Engineer: This site on an archaeal flavodoxin-like domain-containing protein mixes arginines and lysines with hydrophobic side chains and glycine-rich loops. How does a small binder satisfy all three?

The target: MGDRLEIGIIHGSRWGAGLKCCSYLKEKFSSLGHDVKVTSVSETDPKTYTLPDILIISTPVYMSFSRMKVRRAAKAIAARGGGRAFAVLQTGGTEKIQRDRISLIMERQGWKRTAPTIKVLVSEKEKGELRPGWEEKISEFVDSVLSSKGK

The starting binder, with three helices: SKEEMYQRIKAKLMGYKAKADAELAKRGITDTPEGDDFFEKYMEAVMAKLRKEEPEGVAVFEKEVEKYY

The two are predicted to dock like this:
Amino acid sequence: MGDRLEIGIIHGSRWGAGLKCCSYLKEKFSSLGHDVKVTSVSETDPKTYTLPDILIISTPVYMSFSRMKVRRAAKAIAARGGGRAFAVLQTGGTEKIQRDRISLIMERQGWKRTAPTIKVLVSEKEKGELRPGWEEKISEFVDSVLSSKGK
Amino acid sequence: SKEEMYQRIKAKLMGYKAKADAELAKRGITDTPEGDDFFEKYMEAVMAKLRKEEPEGVAVFEKEVEKYY
Repeated sequence: MGDRLEIGIIHGSRWGAGLKCCSYLKEKFSSLGHDVKVTSVSETDPKTYTLPDILIISTPVYMSFSRMKVRRAAKAIAARGGGRAFAVLQTGGTEKIQRDRISLIMERQGWKRTAPTIKVLVSEKEKGELRPGWEEKISEFVDSVLSSKGK
Repeated sequence: SKEEMYQRIKAKLMGYKAKADAELAKRGITDTPEGDDFFEKYMEAVMAKLRKEEPEGVAVFEKEVEKYY
């Protein structure tokens, strides 16, 4: 029976904080024995994306909305796989979880949220740098995601 | 300059965001699924409009967001 899961992580951050968060996500899930694939939304064809057991969606949030390309990919993927698990990670400059539109998109298509959406803070003063505490936030998020799946 | 184009696009988006938020409040759908859907569609239309009018500035703006966040 193995509890080994296939975890897909898509992100909308080619060079920045989101990619760093997704690399750490991969490290954490892999260390727990799961298969993890990290894919940029710019290199993802939503129509052919292989649906995982758990989909993690990482999106920058700016001006109170998430990156459009990430939302569009999420919408197209969501239509293909209702009933699967998902969770969302935002990156941005303020603490508030702003308009978690991706979660709404996924839930409307029957996907099951496995953790509350988190936001990892990016320094506006030192562009691209993550605010302290981000590793602990991600570790707690990983634990929440896996606890929902009955590890 | 790239910084001037970035700041111009940012300023326009802030203006449109304020208009969208005001309309949500007028309709009484702030912080609801319906309001979030309206906001997304509104801002997508704004981005499409700006992309036609100021393609270089929008490209700069999107790269800066992608680079840092």

Analyst: Every structure and binding outcome here is a computed prediction, not a measurement. Initially, helix 1 lies against target M63, helix 2 faces target R71, R99 and R101, and the terminal Y69 sits among target P60, Y62, G92 and V122.

Engineer: What are the binder replacements E40L and K67R likely to do to binding?

Analyst: Likely nothing, so neither stays. E40 forms salt bridges with target R71 and R101, which leucine cannot make, while K67 grazes target W15 and G16. The variant's placement is too uncertain to describe new contacts.

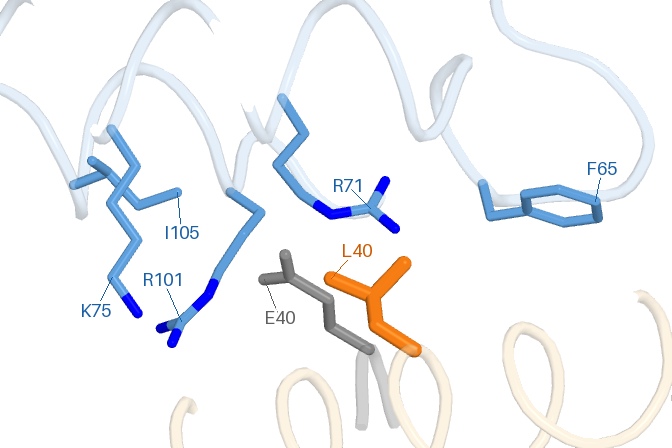
E40L near target R71 and R101, with the old side chain gray, the new one orange and target residues blue. Dashes in these pictures mark polar contacts in a single prediction; some don't hold up in repeat predictions, and the text doesn't count them.

Engineer: Would a variant with D37W and F61L be preferred over the best design so far?

Analyst: No; neither design is predicted to bind better. Position 37 trades a salt bridge with target R108 for packing on target R101, and leucine preserves position 61's contact with target Y62. New salt bridges elsewhere may compensate for the lost one.

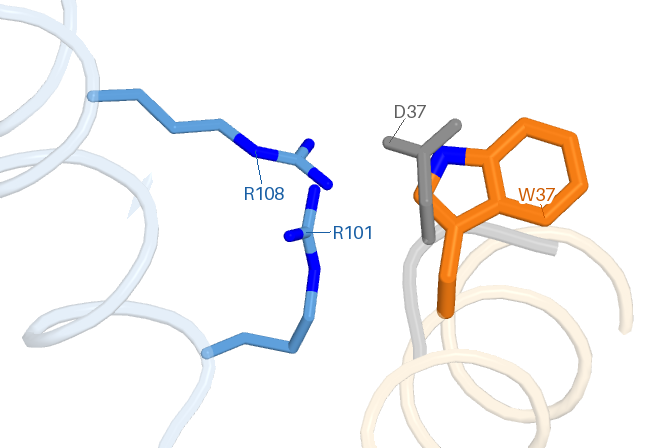
D37W with target R101 and R108.

Engineer: Does M14Y undermine what the design already does well?

Analyst: No, it keeps pace in the prediction, but isn't adopted. M14, in helix 1, rests against target M63. The tyrosine variant has no reliable pose, so its contacts are unknown.

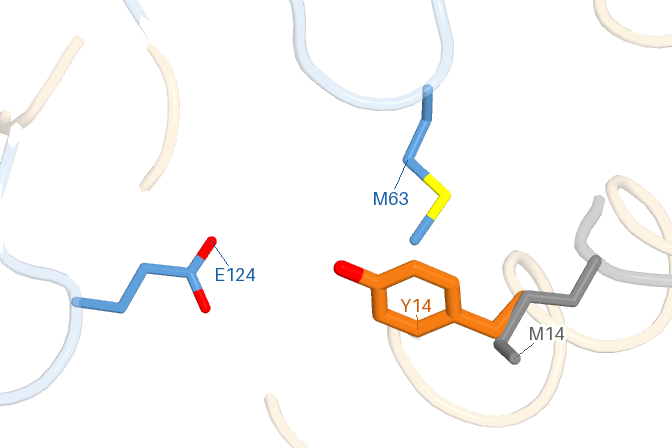
M14Y with target M63 and E124.

Engineer: What should D36E and Y69F do to binding?

Analyst: Likely nothing, and the starting design remains. E36 touches target R99 but lacks aspartate's salt bridge to it and contacts with target R101. F69 keeps most of the ring packing and both backbone hydrogen bonds, losing the contacts with target E124. The tyrosine hydroxyl seems dispensable here.

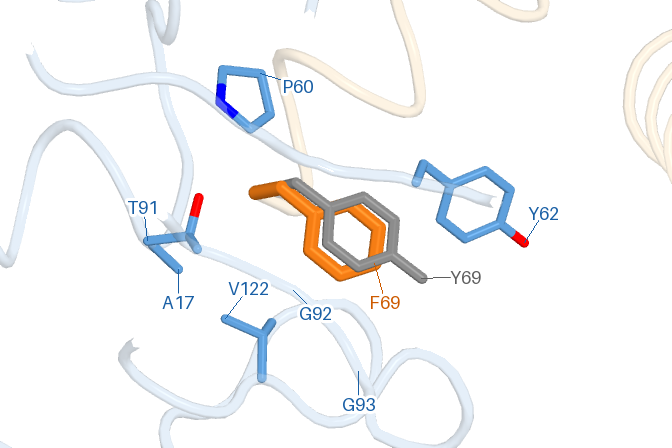
Y69F among target P60, Y62, G92 and V122.

Engineer: Would the Y68R variant be preferred?

Analyst: Yes, it is predicted to bind better and becomes the best design so far. Y68, in helix 3, lies against target K127 and G128. Arginine retains only K127, bringing like charges together. However, binder E64 gains a salt bridge to that lysine, and binder E66 a backbone hydrogen bond to target W15, which may outweigh the repulsion.

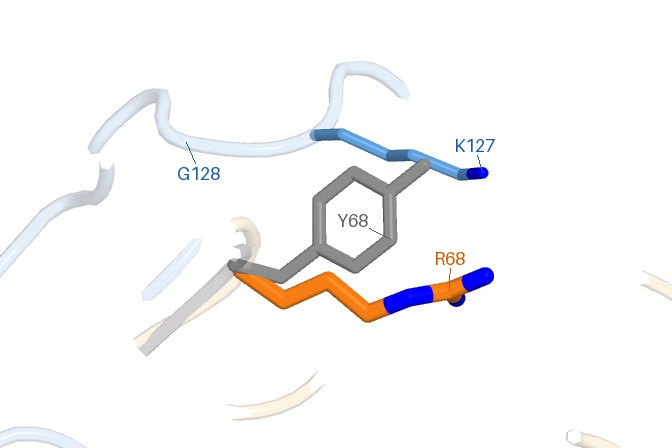
Y68R with target K127 and G128.

Engineer: Do E40D and E62D undermine that design?

Analyst: No, they are predicted to build on it, and both stay. The shorter D40 keeps the salt bridges to target R71 and R101, while its packing shifts from R71 to R101. Position 62 has no persistent contact before or after. Aspartate may fit between the arginines better, though neither replacement is isolated.

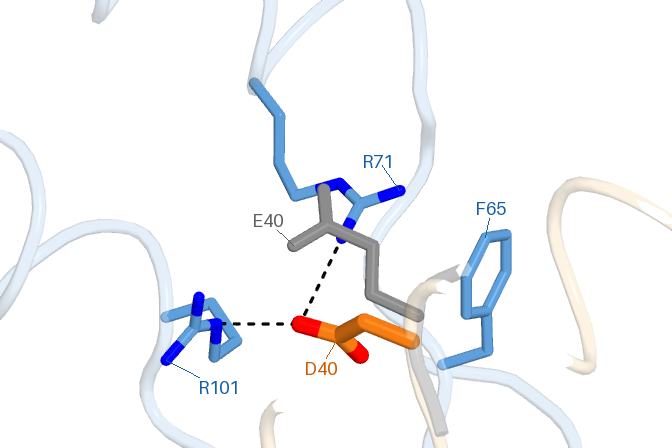
E40D with target F65, R71 and R101.

Engineer: What are D21E, D36N and D37N likely to do?

Analyst: Likely diminish binding sharply, so they are dropped. E21 preserves the salt bridge to target R99, while N36 exchanges its own for a hydrogen bond. N37 loses the salt bridge that D37 now makes with target R101. Removing two negative charges beside these arginines may be too costly.

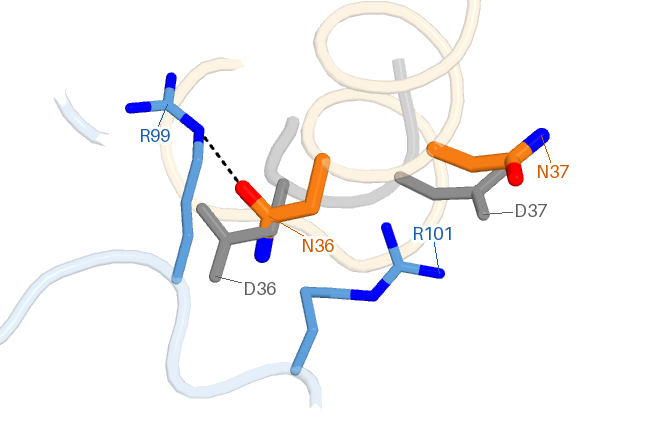
D36N and D37N with target R99 and R101.

Engineer: Would a variant with D36N and A48E be preferred?

Analyst: Yes, its predicted binding is better, and both carry forward. N36 still lies against target R99, without the salt bridge. Further along helix 2, E48 reaches target R72, where alanine had no lasting contact, and binder M47 gains packing on target M68. These gains may offset the lost charge.

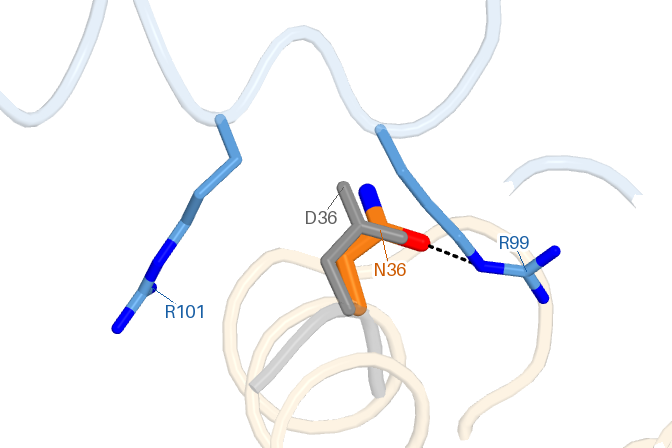
D36N with target R99 and R101.

Engineer: Do M14Y, D21E and D37N undermine the best design so far?

Analyst: Yes, severely in the prediction, and none is kept. Y14 and E21 maintain the contacts with target M63 and R99, respectively. N37 offers target R101 a hydrogen bond in place of a salt bridge, and binder M47, E66 and K67 lose contacts. Both sharp declines share D21E and D37N, so either could be responsible.

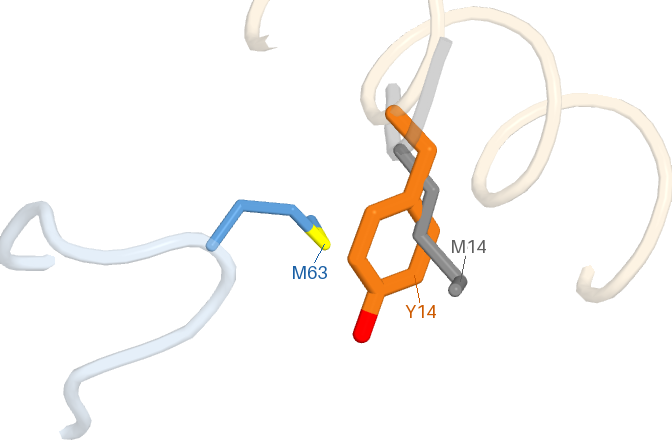
M14Y with target M63.

Engineer: What are M14Y, A18Q and R51A likely to do?

Analyst: Likely enhance binding, and all three stay. Y14 sits on target M63 as methionine did, and aromatic rings generally pair well with sulfur. Positions 18 and 51 make no sustained contact either way. Binder K10 replaces L13 against target M63, and binder M47 gains target F65. No single replacement can take the credit.

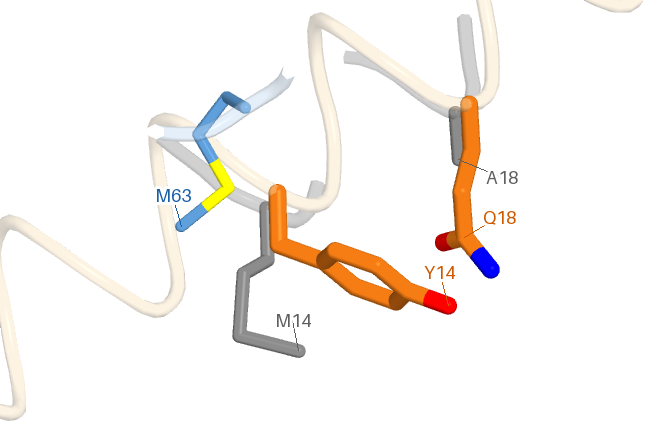
M14Y and A18Q, with target M63.

Engineer: Would D21E alone be preferred?

Analyst: Yes, it is predicted to bind better and is retained. The longer side chain keeps helix 1's salt bridge to target R99 and adds a hydrogen bond to target Q98, plausibly through extra reach. That points to D37N in the earlier declines, although tryptophan was tolerated there in the starting design, where D37 paired with a different arginine.

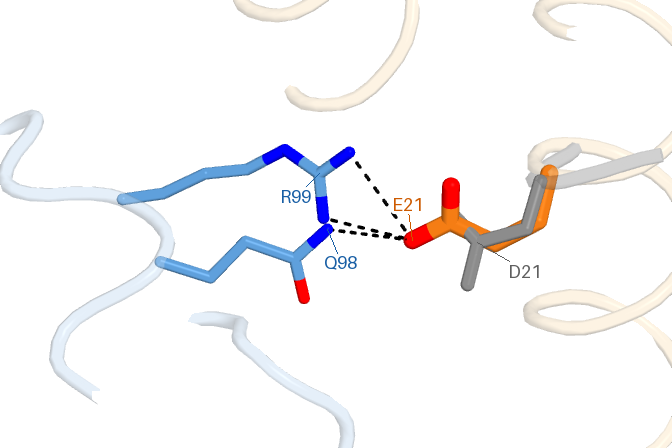
D21E with target Q98 and R99.

Engineer: Does Y69W undermine what this design does well?

Analyst: Yes, predicted binding falls steeply, so tyrosine stays. Tryptophan keeps the backbone hydrogen bonds to target S13, G18 and T91, but loses packing on target V61, Y62 and T91 while gaining E124. The salt bridge from binder E64 to target K127 also goes. Since phenylalanine was tolerated, the double ring is probably too bulky.

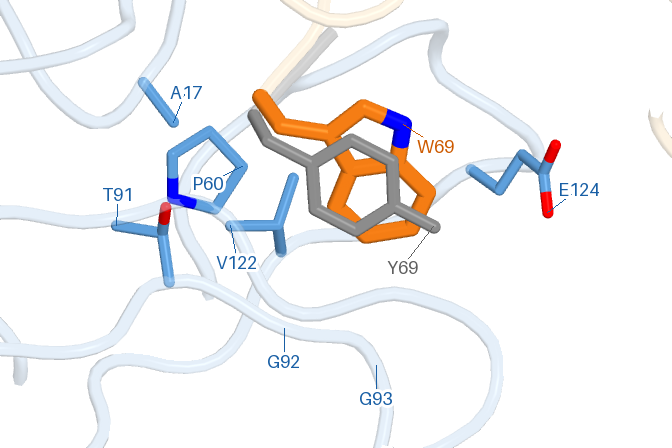
Y69W among target P60, T91, G92, V122 and E124.

Engineer: What are D31L and K41Y likely to do?

Analyst: Likely diminish binding greatly, so both are discarded. D31, in a binder loop, forms a salt bridge with target K96; leucine instead leans on target Q98 and R99. K41 only brushes target R101, and tyrosine finds no steady partner. The lost charge pair is a plausible cause.

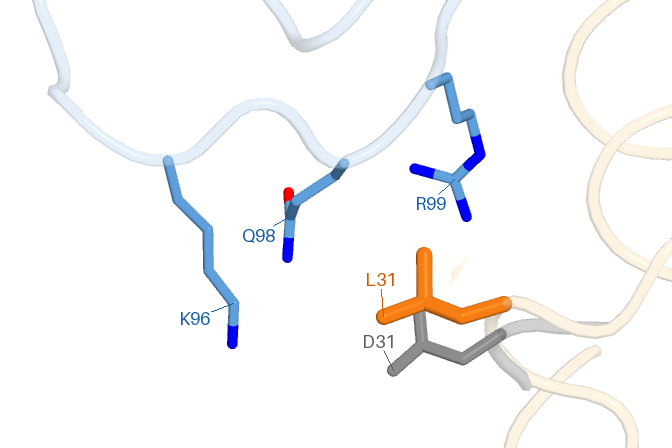
D31L with target K96, Q98 and R99.

Engineer: Would a variant with E21M, F39M and V65A be preferred?

Analyst: No, the best design so far is predicted to bind far better. The replacements remove the carboxylate engaging target Q98 and R99, the ring against target S64 and R99, and part of the side chain touching target P60 and Y62. The variant cannot be placed confidently, so the cause is unresolved.

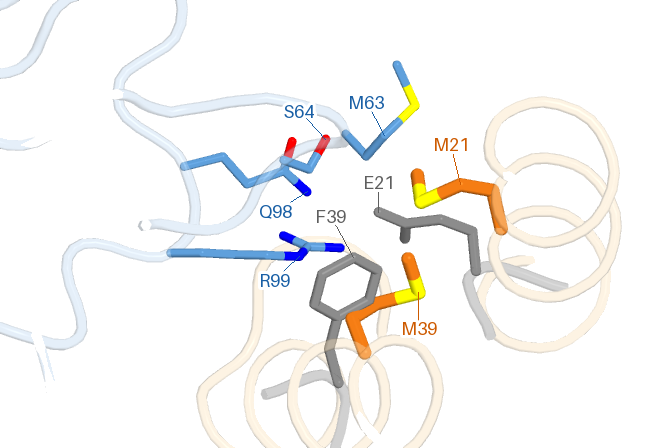
E21M and F39M with target M63, S64, Q98 and R99.

Engineer: Do D31N and K67A undermine the design?

Analyst: Yes, predicted binding is much weaker, and neither stays. N31 loses the salt bridge to target K96, and A67 only skims target W15, where lysine packed. Both variants that neutralize position 31 fare badly, suggesting its charge matters, though each carries a second replacement.

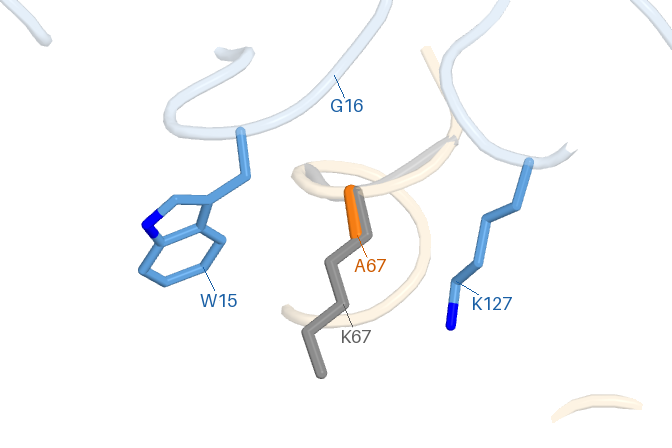
K67A with target W15, G16 and K127.

Engineer: What are K41R and E66R likely to do?

Analyst: Likely diminish binding drastically, so they are set aside. K41 has little contact, but E66 forms salt bridges with target R14 and R67 and backbone hydrogen bonds with target W15 and G16. Arginine there would presumably be repelled, although the variant gives no dependable pose to confirm it.

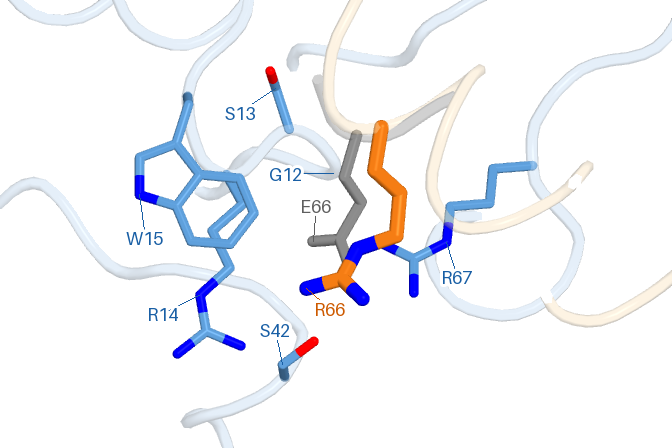
E66R near target R14, W15 and R67.

Engineer: Would a variant with N36E and D40E be preferred?

Analyst: No, the best design so far has much stronger predicted binding. E36 swaps a hydrogen bond to target R99 for a salt bridge, and E40 keeps both arginine partners, so local contacts don't explain the decline. Binder D31 loses target K96 and binder M47 loses target F65, perhaps because the longer side chains shift helix 2.

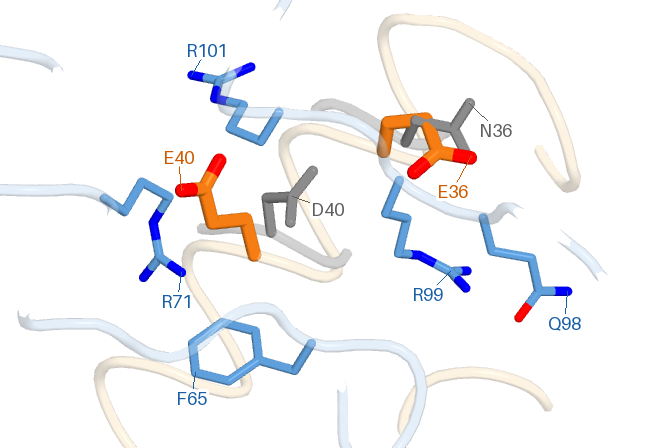
N36E and D40E near target R71, R99 and R101.

Engineer: Do F39E and M43Y undermine the design?

Analyst: Yes, heavily in the prediction, and both are dropped. E39 gains a salt bridge to target R99 but loses phenylalanine's contact with target S64. Y43 keeps methionine's contact with target F65 and adds others, including hydrogen bonds to target Y62 and the S66 backbone. Yet binder E21 and D31 lose their salt bridges, so the new contacts may displace more useful ones.

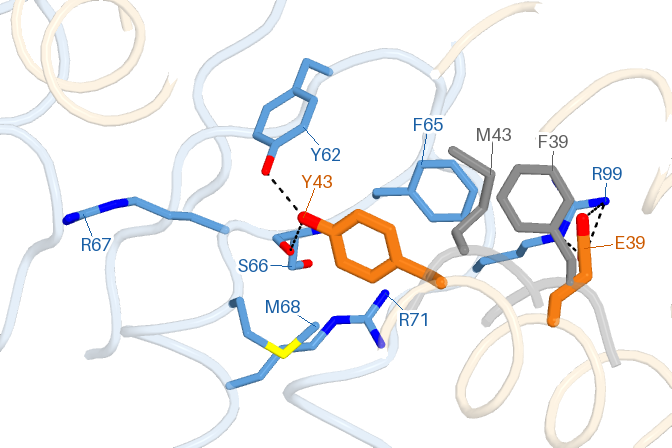
F39E and M43Y near target Y62, F65, S66 and R99.

Engineer: Which design is best overall?

Analyst: The one carrying M14Y, A18Q, D21E, D36N, E40D, A48E, R51A, E62D and Y68R. It is predicted to bind far better than the start, with a confidently modelled interface.

Its sequence: SKEEMYQRIKAKLYGYKQKAEAELAKRGITDTPEGNDFFDKYMEAVMEKLAKEEPEGVAVFDKEVEKRY

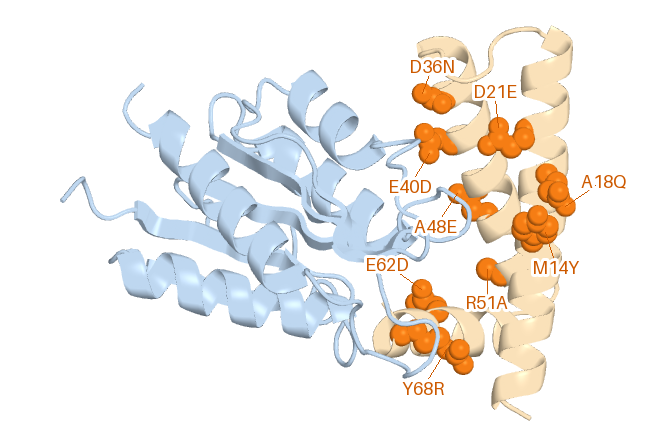
The final complex, with the target pale blue, the binder pale orange and side chains that differ from the start as orange spheres.

Engineer: What does this target want from a binder?

Analyst: The predictions favor well-placed acids against its positive side chains: binder E21 at target R99, D31 at K96, D37 at R101, D40 between R71 and R101, E64 at K127, and E66 at R14 and R67. Neutral asparagine serves at binder position 36.

They also favor retaining the packing of binder Y14 on target M63, F39 on S64 and R99, M43 and M47 on F65, and V65 on P60 and Y62. Position 69 suits a single aromatic ring, with its backbone hydrogen-bonded to the target.

They argue against tryptophan at 69 and, less directly because those replacements come in groups, against asparagine at 37, neutralizing 31, reversing the charge at 66, or crowding more glutamates around target R99.